# Nanobody design against an HPt domain-containing protein

A histidine stood out on the helical face of the target, an HPt domain-containing protein from a Planctomycetota bacterium. Beside it lay a nonpolar patch of alanine, leucine and isoleucine, bordered by charged side chains. The binder was a 120-residue nanobody (VHH). All structures and binding outcomes described here were computed predictions, not measurements.

Target sequence: MLPMNPSPEDSPDQDLSPLLSERLGMESFKPLLASYVGSFIEQAEKIDLALEQANPIDLRTVVHQLKGTGGGYGYPELTRVAAICEQALVEAGPEGTRDKTVLAALHELRILMRRARAGLDQG

Starting nanobody: EVQLVESGGGLVQPGGSLRLSCTTSTSIFISSVMGWYRQAPGKQRELVASITGYEPLLYADSMKGRFTISRDNARNTVFLEMNNLTTEDTAVYYCNAVIRRRGGPFRDYWGQGTQVTVSS

Computed backbone of the complex, before any changes:
């Protein structure tokens, strides 16, 4: 097979490479960063419960918190994807937990959170 | 352009089973959230089941325990196993993929649909 290099944006969403915080070089910030990323397990559980219960209000609460905090902890893409997810939730209304864009954005959010956890193990 | 091709629909008796397949034209399936939707005559299109690149994500309440979504990443194919079918399951079933390129918006793609008819 000859080498073929598809664009990086065509890569699968299974990219699990570590995601390093832009704040990782600040030694005094590391305990706060670890606590923030440690909370992702609980936040993922809240997402799962909101989907199971078809509760778009609870889902939006988690997504809104990720949108509001990601950039400050050095994860700007987390904020960007959470913003897309929140907007899709607003537009979908009561059926937001079934909206195809919401579901796709949640998948990317979970990947980013997993990658952020892996990034702390390296730092 | 991403293309989705459904197959496996047909006529089946109540209590019967069918397996639907959806094959994508590229490996975008790994980087997307895919799902099955259905539309019965005179009704709005509704979610049946959704799957990530790793595992099932969501089933509609009325499908729990009867329908199973799965995927074969090597073949770029998503399946919907439908068991214990009733006439209420008669509809056109559509495959959907939602994809985001880095830095871009989410975009959705639909197949043309496959008819499932449950009758005596």
């Amino acid at each position: 097979m000859l080498p073929m290099n598809p664009s990086p944006e065509d890569s699968p969403d299974q990219d699990l490479s570590p995601l390093l915080s832009e704040r990782l070089g600040m030694e005094s910030f590391k305990p706060l960063l670890a606590s923030y990323v440690g909370s992702f397990i609980e936040q993922a559980e809240k997402i799962d419960l909101a989907l199971e219960q078809a509760n778009p209000i609870d889902l939006r609460t988690v997504v809104h918190q990720l949108k509001g905090t990601g950039g400050g902890y050095g994860y700007p893409e987390l904020t960007r994807v959470a913003a897309i997810c929140e907007q899709a939730l607003v537009e979908a209304g009561p059926e937001g937990t079934r909206d195809k864009t919401v579901l796709a954005a949640l998948h990317e959010l979970r990947i980013l959170m997993r990658r952020a956890r892996a990034g702390l193990d390296q730092g | 352009e991403v293309q989705l091709v459904e197959s496996g629909g047909g006529l089946v008796q109540p209590g019967g089973s069918l397996r639907l397949s959806c094959t994508t034209s590229t490996s975008i399936f790994i980087s997307s959230v895919m799902g099955w939707y259905r539309q019965a005559p005179g009704k709005q299109r509704e979610l049946v089941a959704s799957i990530t690149g790793y595992e099932p994500l969501l089933y509609a309440d009325s499908m729990k325990g009867r329908f199973t979504i799965s995927r074969d990443n090597a073949r770029n194919t998503v399946f919907l196993e439908m068991n214990n079918l009733t006439t209420e399951d008669t509809a056109v079933y559509y495959c959907n993929a939602v994809i985001r390129r880095r830095g871009g918006p989410f975009r959705d793609y639909w197949g043309q649909g496959t008819q499932v008819t449950v009758s005596s």

Residues are numbered sequentially along each chain, not by an antibody scheme. Each trial made one or more replacements in the incumbent, the best design up to that point.

## CDR3 and the nonpolar patch

Trial 1 set Phe106→Pro against the incumbent, and predicted binding was far weaker. In CDR3, Phe106 had rested on the target's Ile84, Ala104 and Ala105, whereas the variant could not be placed reliably on the target. Alanines leave room for a broad ring to lie close to a helix. Proline removed that ring and also constrained the loop backbone, and either effect could have caused the loss.

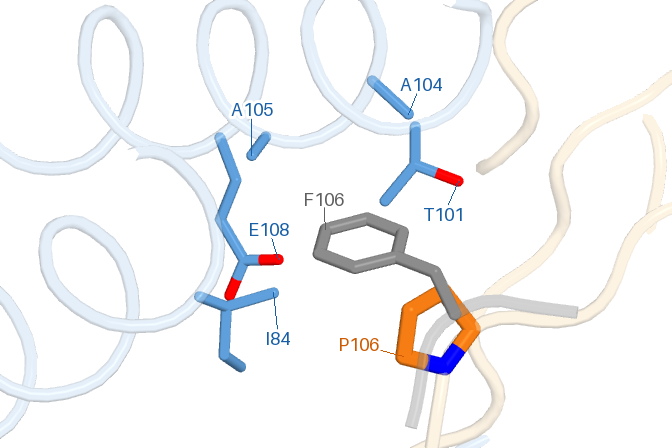
Phe106→Pro laid onto the earlier design's pose, with the old side chain in gray, the new one in orange, and target residues including Ile84, Ala104 and Ala105 in blue. Dashes in these pictures mark polar contacts in a single prediction; a bond that most other predictions lack is treated as absent in the text.

In trial 2, putting Arg100→Lys into the binder was expected to make binding far weaker. This CDR3 arginine had formed salt bridges with the target's Glu77 and Glu108, despite the like charge of target Arg80 nearby. The lysine variant had no dependable binding geometry. Positive charge alone therefore seemed insufficient, perhaps because arginine's wide guanidinium group can span carboxylates in a way that lysine's amine cannot.

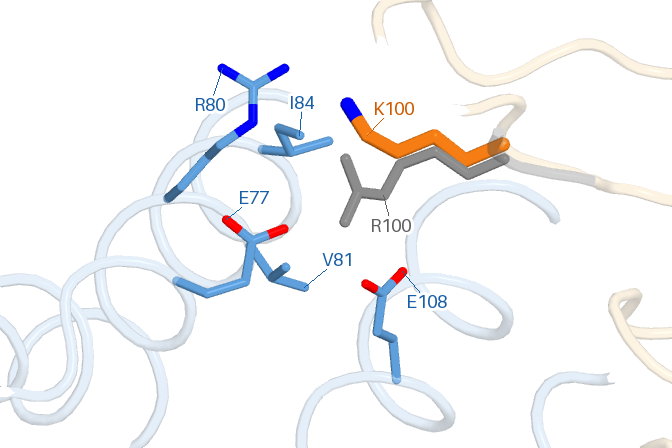
Arg100→Lys laid onto the earlier design's pose, near target Glu77, Arg80 and Glu108.

## CDR2 and CDR1 along the histidine's helix

The Leu58→Phe variant of trial 3 was built from the incumbent, still the starting design, and was modelled as much the weaker binder. Leu58 in CDR2 had fitted against the target's Arg98 and Leu103, but no convincing complex emerged with phenylalanine. Both side chains are hydrophobic, so the likely difficulty was the size or shape of the rigid ring.

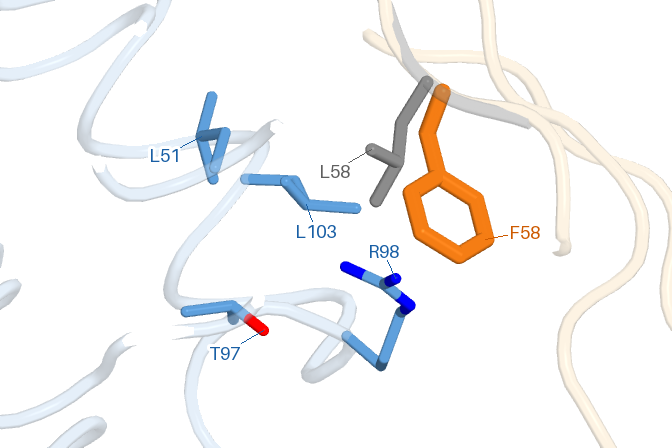
Leu58→Phe laid onto the earlier design's pose, near target Arg98 and Leu103.

Versus the incumbent, the Tyr54→Phe variant of trial 4 was predicted to be about as good a binder. Tyr54 in CDR2 had leaned on the target's His107, and phenylalanine kept that contact while also reaching target Leu16. The hydroxyl appeared dispensable, but the added contact brought no clear benefit, and the incumbent stayed.

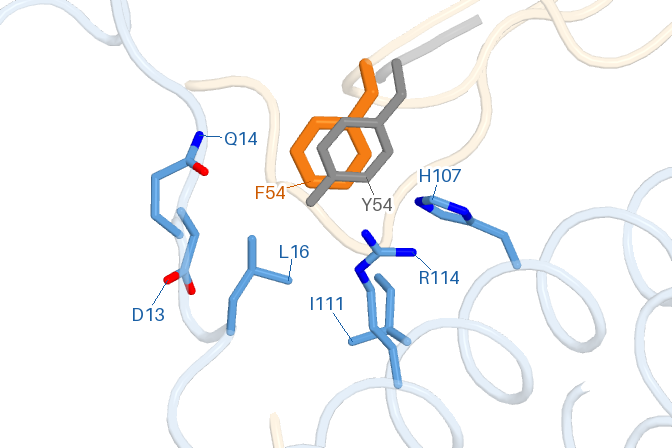
Tyr54→Phe with target Leu16, His107, Ile111 and Arg114.

The computed outcome of Val33→Glu, in trial 5, was a severely destabilized complex. Val33 in CDR1 had nestled against the target's Leu103, Ala104 and His107, and the variant found no settled position on the target. Glutamate would probably have had to shed water in these largely nonpolar surroundings without a good charge partner to repay the cost.

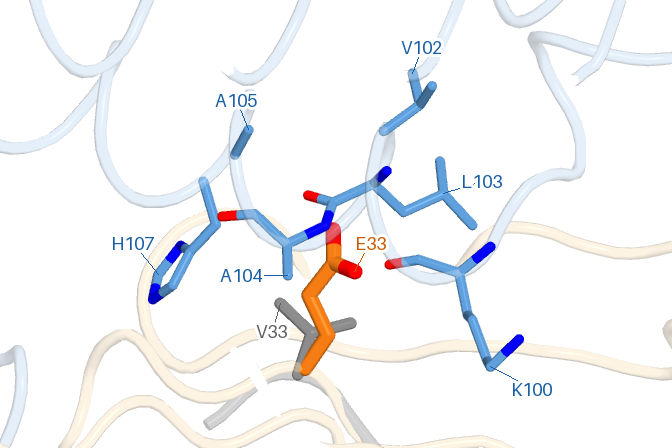
Val33→Glu laid onto the earlier design's pose, near target Leu103, Ala104 and His107.

Trial 6 assessed Ser27→His together with Tyr54→Phe, and predicted binding was stronger than the incumbent's. Position 27 in CDR1 made no lasting target contact as either serine or histidine. Phe54 kept the contact with target His107 and added Leu16 and Ile111, nonpolar partners suited to a phenyl ring. Elsewhere, the binder's Lys64 gained a salt bridge with the target's Glu52.

Since Tyr54→Phe alone had made little difference, His27 presumably contributed, by itself or in combination, although its contacts did not show how. Both replacements were carried forward.

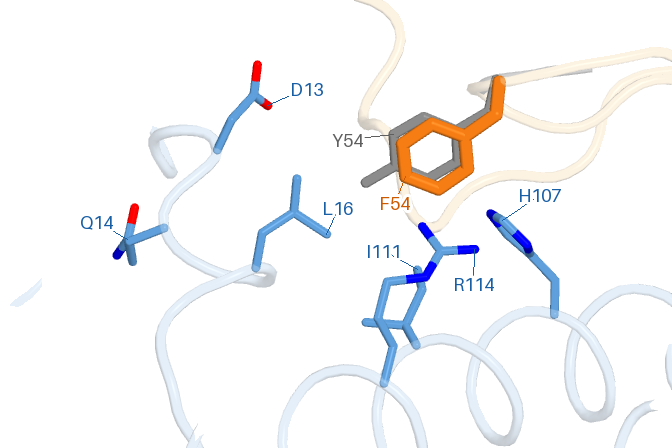
Tyr54→Phe in the double variant, with target Leu16, His107 and Ile111.

## CDR3 at the charged border

Trial 7 compared Val98→Phe with the new incumbent, and predicted binding was far stronger. Val98 in CDR3 had touched the target's Lys100 and Ala104, and the larger ring kept both while extending to Thr101. The binder's Tyr37 and Asn96 gained hydrogen bonds to target Lys100, and its Ile30 gained a backbone hydrogen bond to target Asp15.

In exchange, the binder's Val33 lost target His107, its Leu47 lost target Arg98, and the Lys64 salt bridge disappeared. The ring plausibly filled space beside the lysine's hydrocarbon stem and let the nanobody settle a little differently. This variant became the incumbent.

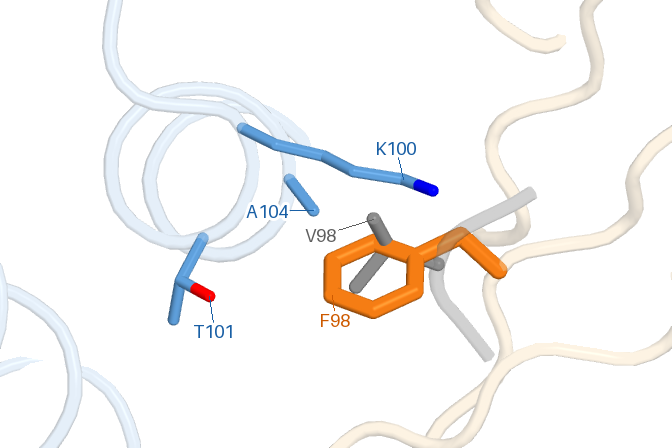
Val98→Phe with target Lys100, Thr101 and Ala104.

In trial 8, adding Arg101→Thr and Arg102→Pro to CDR3 was expected to leave binding about the same. Arg101 had only grazed the target's Asp10, and threonine made no persistent contact. Arg102 had formed a salt bridge with target Glu77 while lying close to the positive charge of target Arg80. Proline merely brushed Glu77, but the binder's Gly103 gained a backbone hydrogen bond to it.

The binder's Arg100 also lost contact with target Ile84, as did its Phe106 with target Thr101. The new bond and the relief of repulsion may have balanced these losses. Neither replacement was kept.

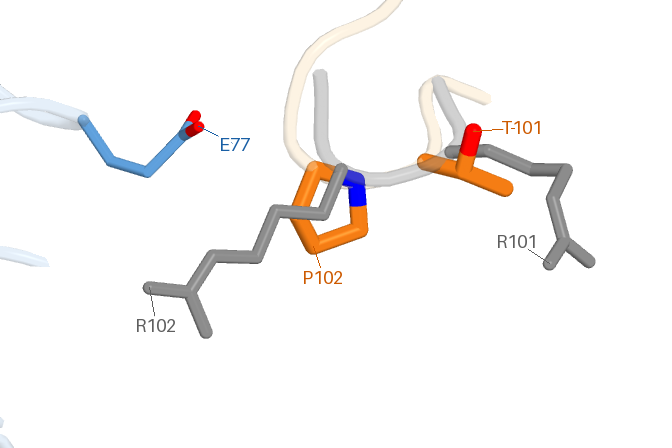
Arg101→Thr and Arg102→Pro near target Glu77, with the old binder laid onto the new pose.

## The loops around target His107 and Ile111

The Ser32→Tyr variant of trial 9 was built from the incumbent and was modelled as the stronger binder. Ser32 in CDR1 had made only glancing contact with the target's His107, and tyrosine had no consistent target partner. The contacts did not explain the gain, though an effect on the shape of the loop was possible. Tyr32 joined the incumbent.

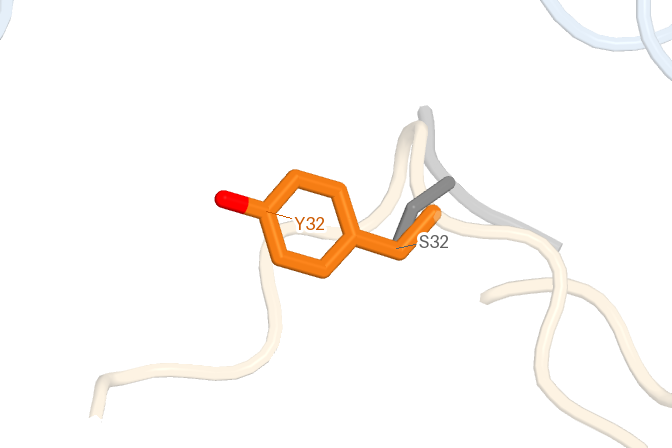
Ser32→Tyr, with no target residue close enough to be drawn.

Against that incumbent, the trial 10 variant with Ser31→Tyr and Arg100→Lys was predicted to be a far weaker binder. Ser31 in CDR1 had lightly touched the target's His107 and Ile111, while Arg100 had bridged target Glu77 and Glu108 and lain against Ile84. No trustworthy complex was obtained for the variant. The lysine had already been damaging alone and could have accounted for the result, so the effect of Tyr31 remained unknown.

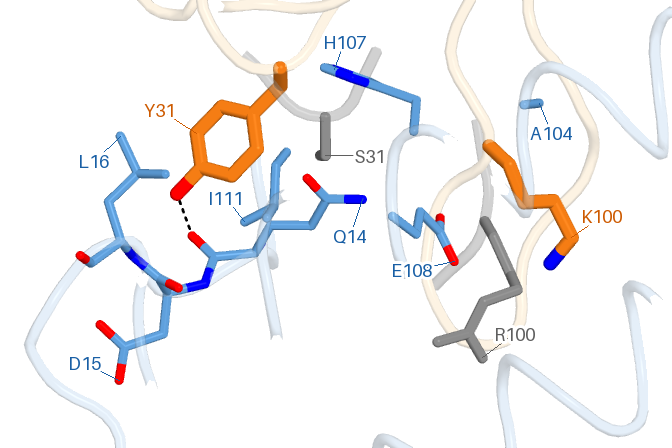
Ser31→Tyr and Arg100→Lys, with target residues including His107, Glu108 and Ile111.

In trial 11, the computed outcome of Phe54→Arg with Gly104→Arg was a greatly destabilized complex. Phe54 had been sitting among the target's Leu16, His107, Ile111 and Arg114, and Gly104 in CDR3 had just reached target Ile84. The variant's placement was too uncertain for contacts to be read.

Arginine at position 54 would have brought charge into a mostly nonpolar site beside another arginine. At position 104, it might have crowded the target or hindered a bend that glycine allowed. Neither replacement was tried alone, so the loss could not be assigned.

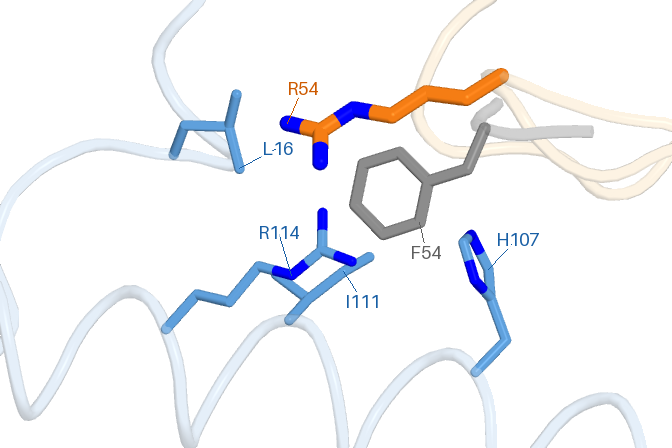
Phe54→Arg laid onto the earlier design's pose, near target Leu16, His107, Ile111 and Arg114.

## CDR3 and CDR1 across the helical face

Trial 12 assessed Phe98→Trp, whose predicted binding was weaker than the incumbent's. Tryptophan still lay against the target's Lys100 and Thr101 and added a hydrogen bond to the backbone of that lysine. However, it no longer covered target Ala104, and the binder's Asn96 lost its own hydrogen bond to the lysine. The bulkier indole apparently fitted less well, and the new bond did not compensate.

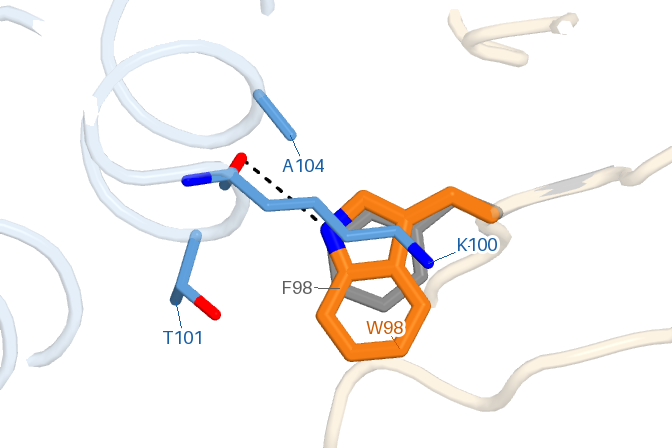
Phe98→Trp with target Lys100, Thr101 and Ala104.

Trial 13 set Ser31→Ala against the incumbent, and predicted binding was weaker. Serine and alanine both made only marginal contact with the target's His107 and Ile111, so the contacts offered no explanation. The hydroxyl may have helped to organize CDR1, and the serine stayed.

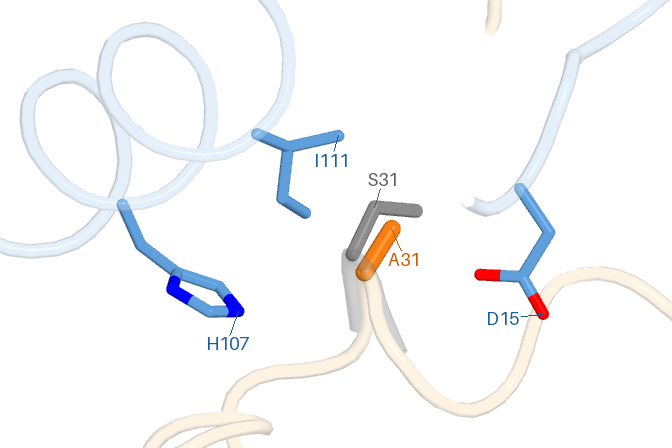
Ser31→Ala with target Asp15, His107 and Ile111.

In trial 14, introducing Arg100→Thr was expected to make binding far weaker. Threonine still touched the target's Glu108 and formed a hydrogen bond with target Arg80, as did the backbone of the binder's Gly104. Gone were the salt bridges to target Glu77 and Glu108 and the contact with Ile84.

Farther away, the binder's Phe54 lost target Ile111 and Arg114, and its Asn96 lost the bond to target Lys100. Together with the lysine result, this suggested that arginine's reach and head group, as well as its charge, helped to seat the whole interface.

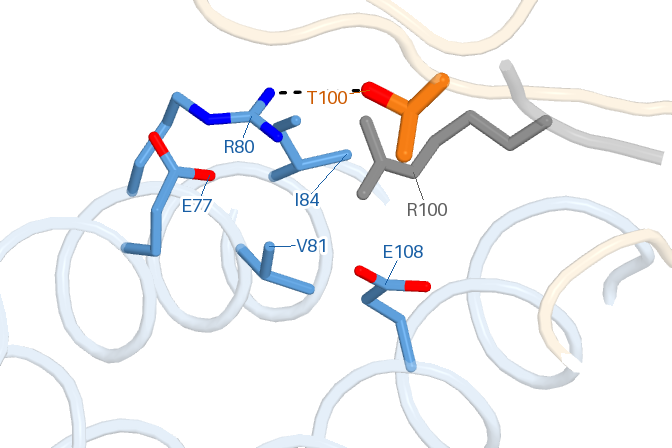
Arg100→Thr with target Glu77, Arg80, Ile84 and Glu108.

The Phe98→Val variant of trial 15, built from the incumbent, was modelled as much the weaker binder. Restoring valine kept the target's Lys100 and Ala104 in reach but gave up Thr101, along with the hydrogen bonds from the binder's Tyr37 and Asn96 to that lysine. Packing returned between binder Val33 and target His107, binder Leu58 and target Arg98, and binder Asp108 and target Lys100, without making up the loss. The reversal supported the value of the phenyl ring even with Tyr32 present.

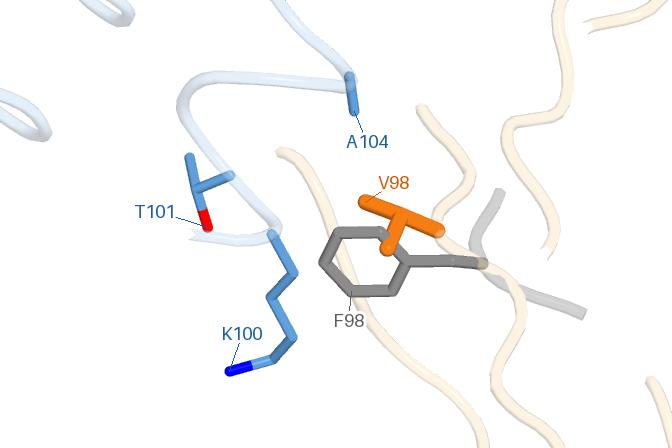
Phe98→Val with target Lys100, Thr101 and Ala104.

## The whole interface

The best design overall was the incumbent from trial 9, which carried Ser27→His, Ser32→Tyr, Tyr54→Phe and Val98→Phe. It was predicted to bind far better than the starting nanobody, and its interface was modelled with confidence. In that complex, the binder's His27 rested on target Pro12, and its Asp108 formed a salt bridge with target Lys100. The binder's Ile30 made backbone hydrogen bonds to target Asp15 and His107.

Final nanobody: EVQLVESGGGLVQPGGSLRLSCTTSTHIFISYVMGWYRQAPGKQRELVASITGFEPLLYADSMKGRFTISRDNARNTVFLEMNNLTTEDTAVYYCNAFIRRRGGPFRDYWGQGTQVTVSS

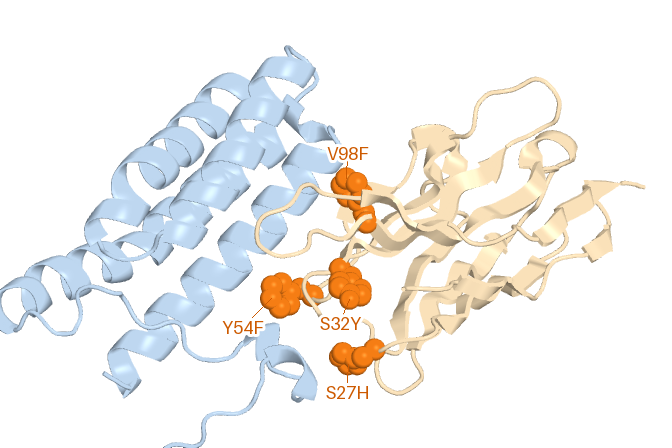
The whole final complex, with the target in pale blue, the binder in pale orange, and the side chains that differ from the start as orange spheres.

Against this target, the predictions favored an interface carried largely by CDR3. They called for arginine at binder position 100 to span target Glu77 and Glu108, and for phenylalanines at 98 and 106 over the patch around target Ala104. The binder's Tyr37, Asn96 and Asp108 supplied polar partners for target Lys100. Along the helix bearing target His107, the preferred binder residues were an aromatic ring at 54, a compact valine at 33, leucine at 58 and serine at 31. Tyr32, and His27 in company with Phe54, were also favored, for less clear reasons.

The predictions argued against lysine or threonine at binder position 100, proline at 106, glutamate at 33, alanine at 31, and arginines at 54 and 104 together. Nor did they reward bulk for its own sake: phenylalanine fared far worse than leucine at 58, while at 98 it outperformed both the smaller valine and the larger tryptophan.